# Side-chain requirements of a nanobody interface with an FMN reductase-like protein

The target was an NADPH-dependent FMN reductase-like domain-containing protein from Cellvibrionales. Its binding site combined helical surfaces, neighbouring strands and loops, and presented both nonpolar and charged side chains.

Target sequence: MTQIIVVSGSHRPGSQSLKVSKVFVSSLMGRGTVNGVSILDLADQTLPLWGMDETQGQISQVDVAELKNNISAASGFVIVCPEWHGMVPAALKNFFLHFSGGELAHKPALLTAVSSGIGGAYPISELRASSYKNSRICYLPEHLIVRNVESVLNENSALNNGNHNSLMERLEFCVDLLVEYVNAFKRIRDSEVVSNKRFKNGM

The binder was a 116-residue nanobody (VHH), starting from this sequence: QLQLVESGGGLVQAGGSLRLSCTASGSIKQMGWFRQGPGKEREFVAVIFADDGSTYYVDSVKGRFTISRDNAKNTLYLQMNSLKSEDTAVYYCAAASRKYPFRFYWGKGTRVTVSS

All structures and binding effects were computed rather than measured. Residues were numbered sequentially along each chain, not by an antibody convention. Each mutant was compared with the parent sequence, meaning the best design up to that point.

## The K22 helix and the E155 loop

The first mutant combined D52E and Y56G. Binder D52 had formed a salt bridge with target K22, while Y56 lay against target K22, V23 and S26. Once these mutations were made, the binder was predicted to grip the target more loosely, and the parent sequence was kept. E52 found no lasting partner and G56 only grazed S26, although binder K29 gained a salt bridge to target D44 and binder S54 a hydrogen bond to K22. Losing either the original charge pair or the ring covering the helix could have been responsible.

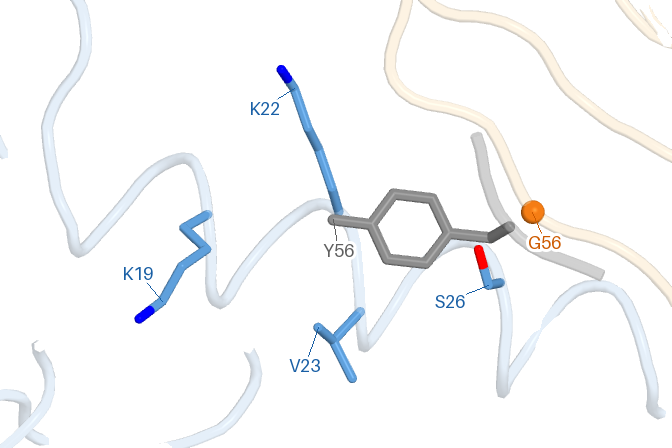
Y56G beside target K19, K22, V23 and S26, with the old side chain gray, the new one orange and target residues blue. Here and below, any dashes link polar atoms that lie close in one sampled model; the discussion ignores those that don't recur across predictions.

T55A and Y100N replaced a threonine that hydrogen-bonded to target E155 through both backbone and side chain, and a tyrosine resting on target E66. In the model, the pair seemed to favor complex formation, and this mutant became the parent sequence. A55 kept the backbone bond, while N100 only brushed target E66 and N70. The lost interactions were apparently dispensable, but the contacts did not explain the gain.

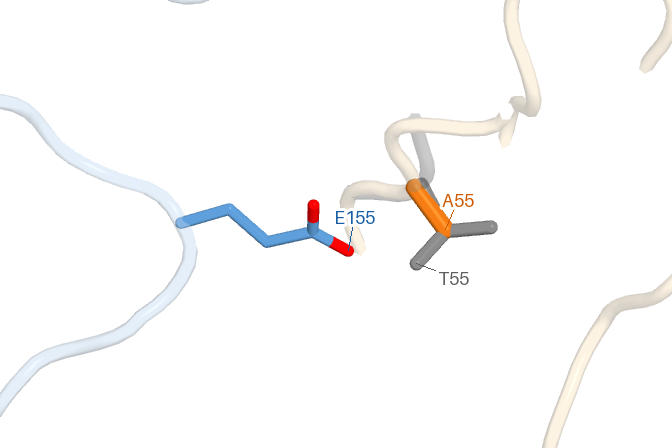
T55A beside target E155.

Y56W and F104R altered the tyrosine on the K22 helix and a phenylalanine lying against target M29 and V37. Carrying both, the binder formed a far weaker predicted interaction, and neither was retained. W56 contacted V23, S26 and E155 but no longer K22. R104 traded nonpolar contact for a hydrogen bond to the V37 backbone, while binder Q30 lost its own bond there. Charge beside a hydrophobic patch was plausibly costly, though the larger ring may have contributed.

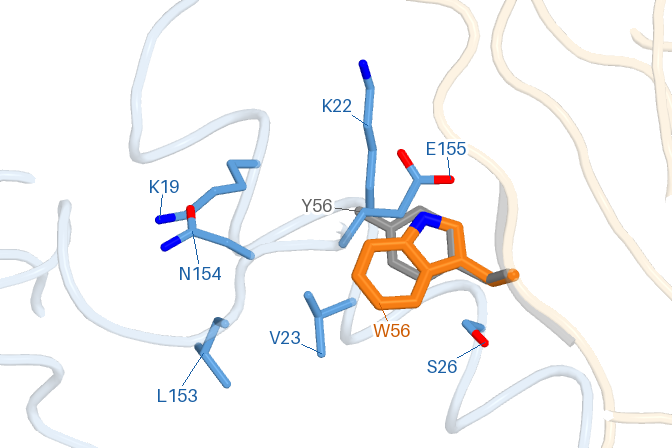
Y56W among target K19, K22, V23, S26, L153, N154 and E155.

## The strand around V37 and I39

Q30I and R98L replaced a glutamine bonded to the backbone of target V37 and an arginine without a persistent target partner. The double substitution enhanced predicted affinity and was carried forward. I30 lightly touched target M29, and L98 remained unengaged. Binder V47 gained contact with M29, while binder P101 lost its backbone bond to target S38. Better nonpolar packing around M29 may have helped, but neither mutation could be credited alone.

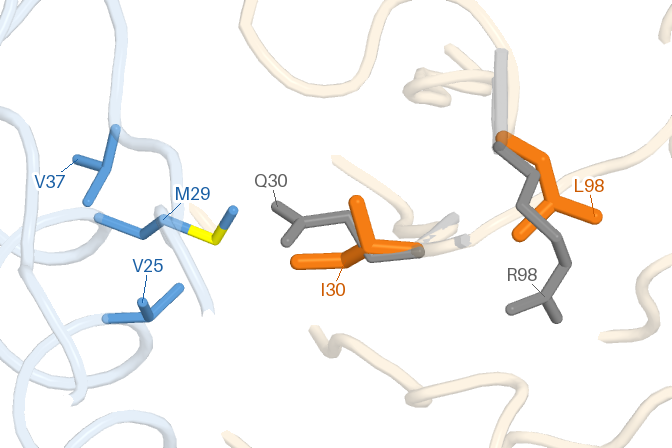
Q30I and R98L with target V25, M29 and V37.

K29S removed a binder lysine that by then formed a salt bridge with target D44. Following this mutation, the modelled complex was more stable, and the mutant became the parent sequence. S29 made no consistent contact, but the binder shifted: L98 settled against target I5 and S38, V47 reached target S26, and F102 left target L40 and L67. Releasing the salt bridge perhaps allowed a better overall fit.

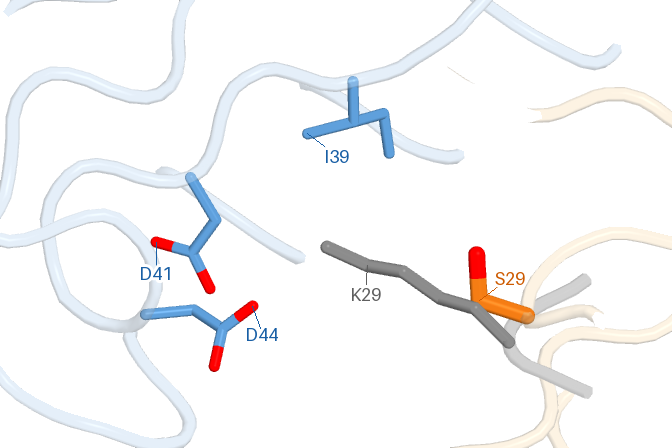
K29S near target I39, D41 and D44.

## The K22 helix and adjacent strands

I30D and D51Y changed an isoleucine that skimmed target S38 and I39 and an aspartate paired with target K22. With these mutations, the binder was expected to hold the target far more loosely, and both were discarded. The binder could not be placed reliably, so no contacts could explain the result, although removing the charge facing K22 was one possible cause.

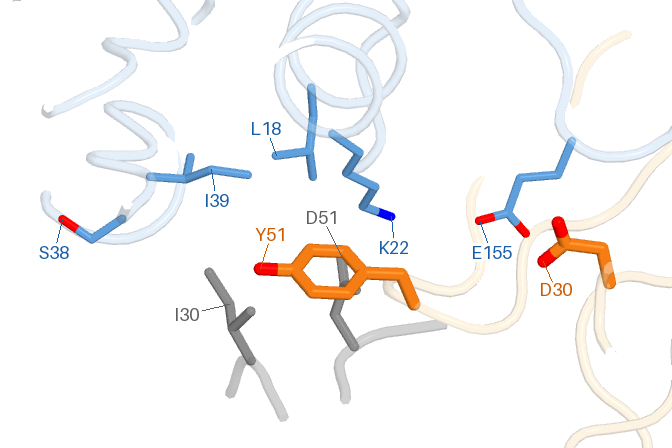
D51Y and I30D with target L18, K22, S38, I39 and E155.

D51E lengthened the same partner of K22, while R103T replaced an arginine at the fringe of target Q3, N35 and G36. Relative to the parent sequence, the pair seemed in the model to disfavor complex formation strongly, and it was dropped. E51 preserved the salt bridge, but the binder moved, bringing its F44 onto target S26 and taking L98 off target I5, S38 and L40. Conserving the charge was apparently not enough, although either mutation could have caused the movement.

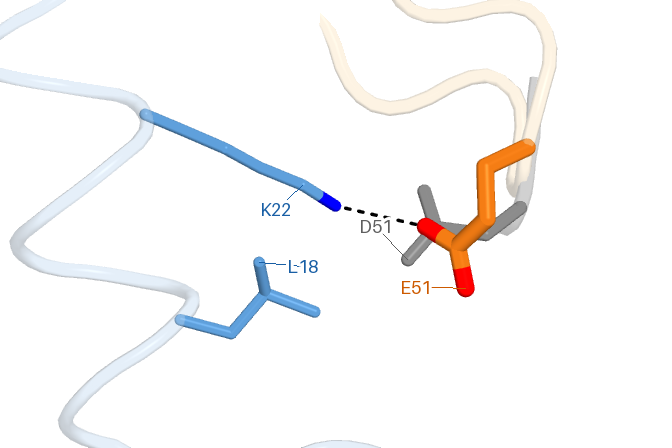
D51E beside target L18 and K22.

Y56R alone replaced the ring covering target K22, V23 and S26. The substitution greatly reduced predicted affinity and was rejected. R56 retained contact with V23 and S26 and bonded to the backbone of target L153, but left K22. Binder V47 also lost S26, and L98 lost I5 and S38. Glycine, tryptophan and arginine had all given up K22, suggesting that tyrosine's size and neutral ring suited this helix.

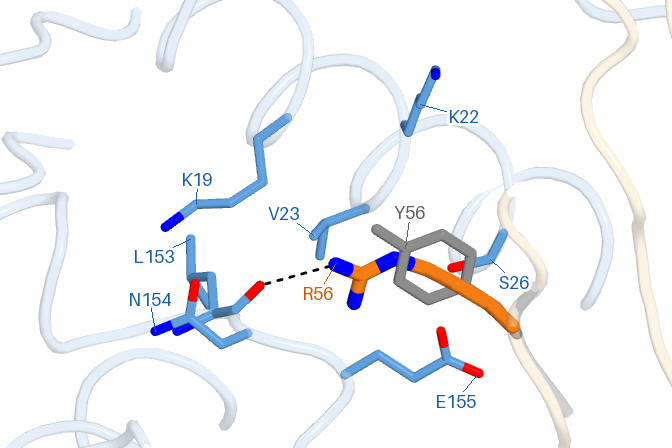
Y56R among target K19, K22, V23, S26, L153, N154 and E155.

## The surface around I5, G36 and N70

P101L replaced a proline in the binder's third hypervariable loop that only just reached target N70. The resulting complex was computed to be much less stable, so proline stayed. L101 made a backbone hydrogen bond to target S38, but L98 lost its hold on I5, S38 and L40. Proline's rigidity may have shaped the loop so that L98 could engage.

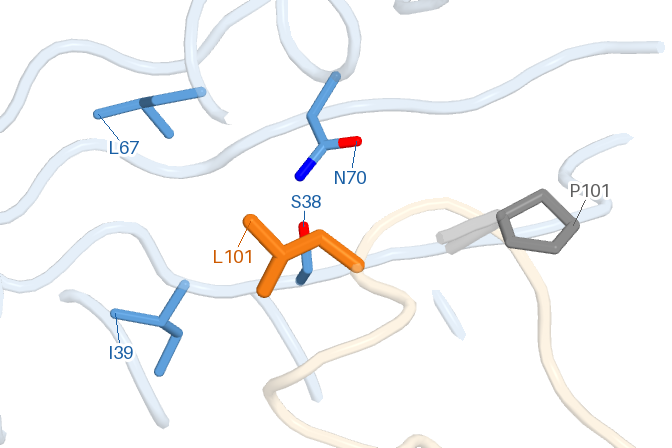
P101L near target S38, I39, L67 and N70, with the old binder superimposed on the new pose.

R103K accompanied F104E. Binder R103 had been peripheral, whereas F104 now nestled among target M29, V34, N35, G36 and V37 and shared a backbone hydrogen bond with N35. Once both mutations were made, the predicted grip was far looser, and the parent sequence stood. K103 had no stable contact, and E104 only bonded to the G36 backbone. Binder P101 gained contact with S38, but binder F34, V47 and L98 lost M29, S26 and I5, respectively. A carboxylate probably suited this largely nonpolar patch poorly, though its effect was not isolated.

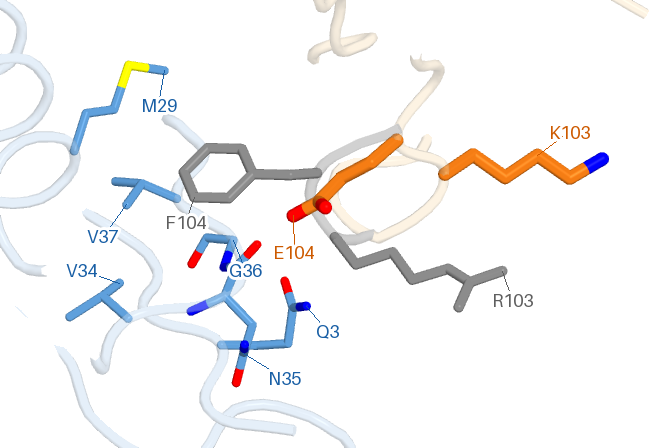
F104E and R103K with target Q3, M29, V34, N35, G36 and V37.

N100L replaced an asparagine in glancing contact with target E66 and N70. Carrying it, the binder formed a much weaker computed interaction, and asparagine was kept. L100 lay against target I5 and N70, while L98 lost I5, S38 and L40. The new leucine may have competed for the same surface. Together with the earlier replacement of tyrosine, this suggested that a modest polar residue suited position 100.

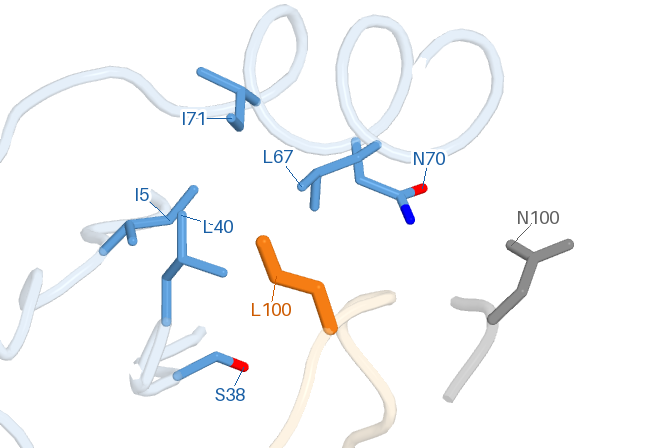
N100L near target I5, S38, L40, L67, N70 and I71, with the old binder overlaid on the new pose.

F102Q removed a ring that contacted target Q3, I4, I5, G36, S38, N70 and A74, at a position whose backbone also bonded to Q3. The substitution sharply reduced modelled affinity and was not adopted. Q102 kept the backbone bond and both touched and hydrogen-bonded to N70, but the remaining packing disappeared. Binder P101 gained S38 as L98 again disengaged. A polar bond apparently could not replace a broad nonpolar surface between strands and helix.

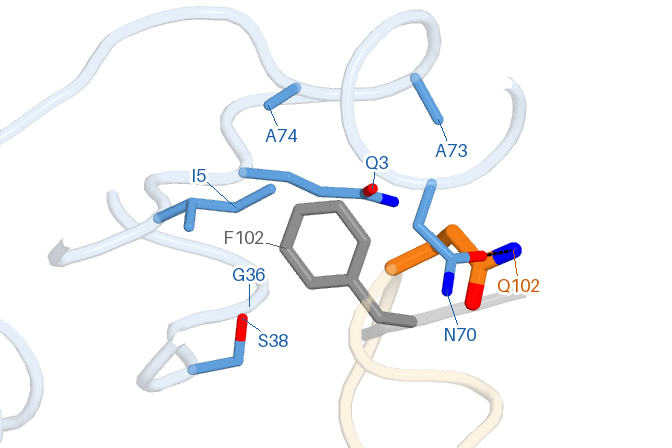
F102Q among target Q3, I5, G36, S38, N70, A73 and A74.

S97D and F104E changed a serine that grazed target S38 and the phenylalanine seated between M29 and V37. In the prediction, they seemed to disfavor complex formation heavily, and both were set aside. D97 had no steady partner, and E104 merely brushed N35 and G36. Binder I30, K99 and P101 gained contacts with target M29, D44 and S38, respectively, while F44, V47 and L98 lost M29, S26 and I5. Every mutant with a charge at 104 had thus fared far worse, pointing to a need for hydrophobicity, although each carried a second mutation.

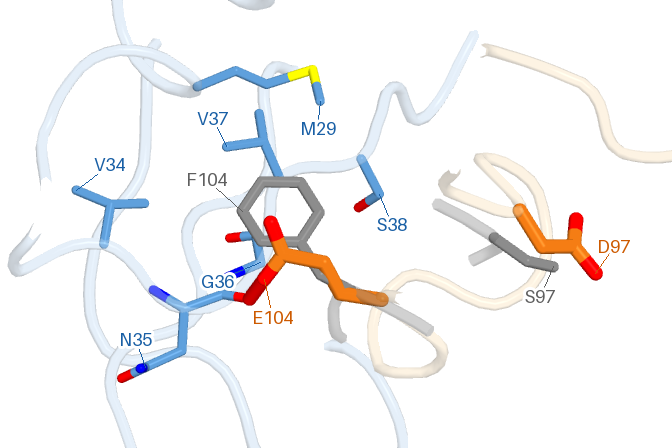
F104E and S97D with target M29, V34, N35, G36, V37 and S38.

## The E155 loop and the S38 strand

S54T and F102L altered a serine lightly touching target K22 and E155 and the ring spanning target Q3, I5 and N70. With both, the predicted interaction was weaker than that of the parent sequence, which was retained. T54 rested against E155, and the binder shifted, placing L102 against target I5, L40, L67 and N70. Binder N100 and W106 gained hydrogen bonds to N70 and the N35 backbone, respectively, but L98 lost its packing. Leucine perhaps preserved part of the ring's hydrophobic role while intruding on the surface used by L98.

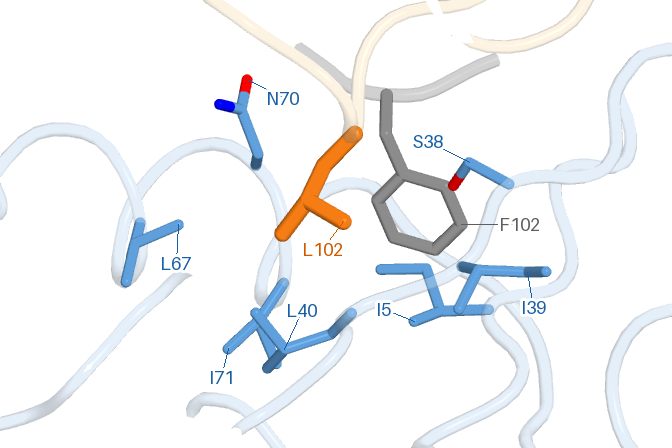
F102L near target I5, S38, I39, L40, L67, N70 and I71, with the old binder laid over the new pose.

S54D and S97M replaced serines in marginal contact with the target, the former at K22 and E155 and the latter at S38. The substitutions greatly reduced expected affinity and were not kept. D54 sat close to the like charge of E155, M97 made no lasting contact, and L98 lost I5, L40 and its backbone bond to N70. Repulsion, a disturbed loop or both may have been responsible.

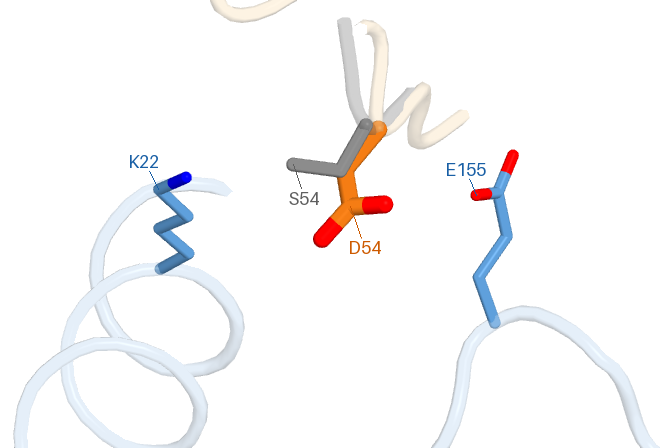
S54D beside target K22 and E155.

## The interface as a whole

The best design carried K29S, Q30I, T55A, R98L and Y100N. It was predicted to bind far better than the starting nanobody, with a confidently modelled interface.

Final sequence: QLQLVESGGGLVQAGGSLRLSCTASGSISIMGWFRQGPGKEREFVAVIFADDGSAYYVDSVKGRFTISRDNAKNTLYLQMNSLKSEDTAVYYCAAASLKNPFRFYWGKGTRVTVSS

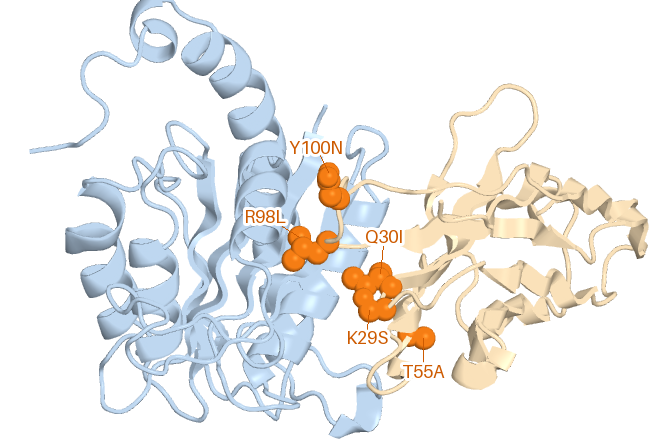
The final complex, with the target pale blue, the binder pale orange and side chains differing from the start shown as orange spheres.

Along the target helix from K22 to G30, the predictions favored binder aspartates at 51 and 52 paired with K22, and tyrosine at 56. Binder F34, F44, V47 and F49 supplied further nonpolar contact but were never varied, and alanine sufficed at 55, whose backbone bonded to target E155. Across the strands, they favored leucine at 98 against target I5, S38 and L40, phenylalanine at 102 between the strands and the N70 helix, and phenylalanine at 104 beside target M29 and V37.

In supporting roles, the predictions favored serine over lysine at 29, asparagine at 100 and proline at 101. They weighed against a polar side chain at 102, leucine at 100 or 101 and, on evidence from double mutants only, charge at 104 or an acid facing target E155. Mutants that gained contacts elsewhere while unseating binder L98 were consistently predicted to bind more weakly.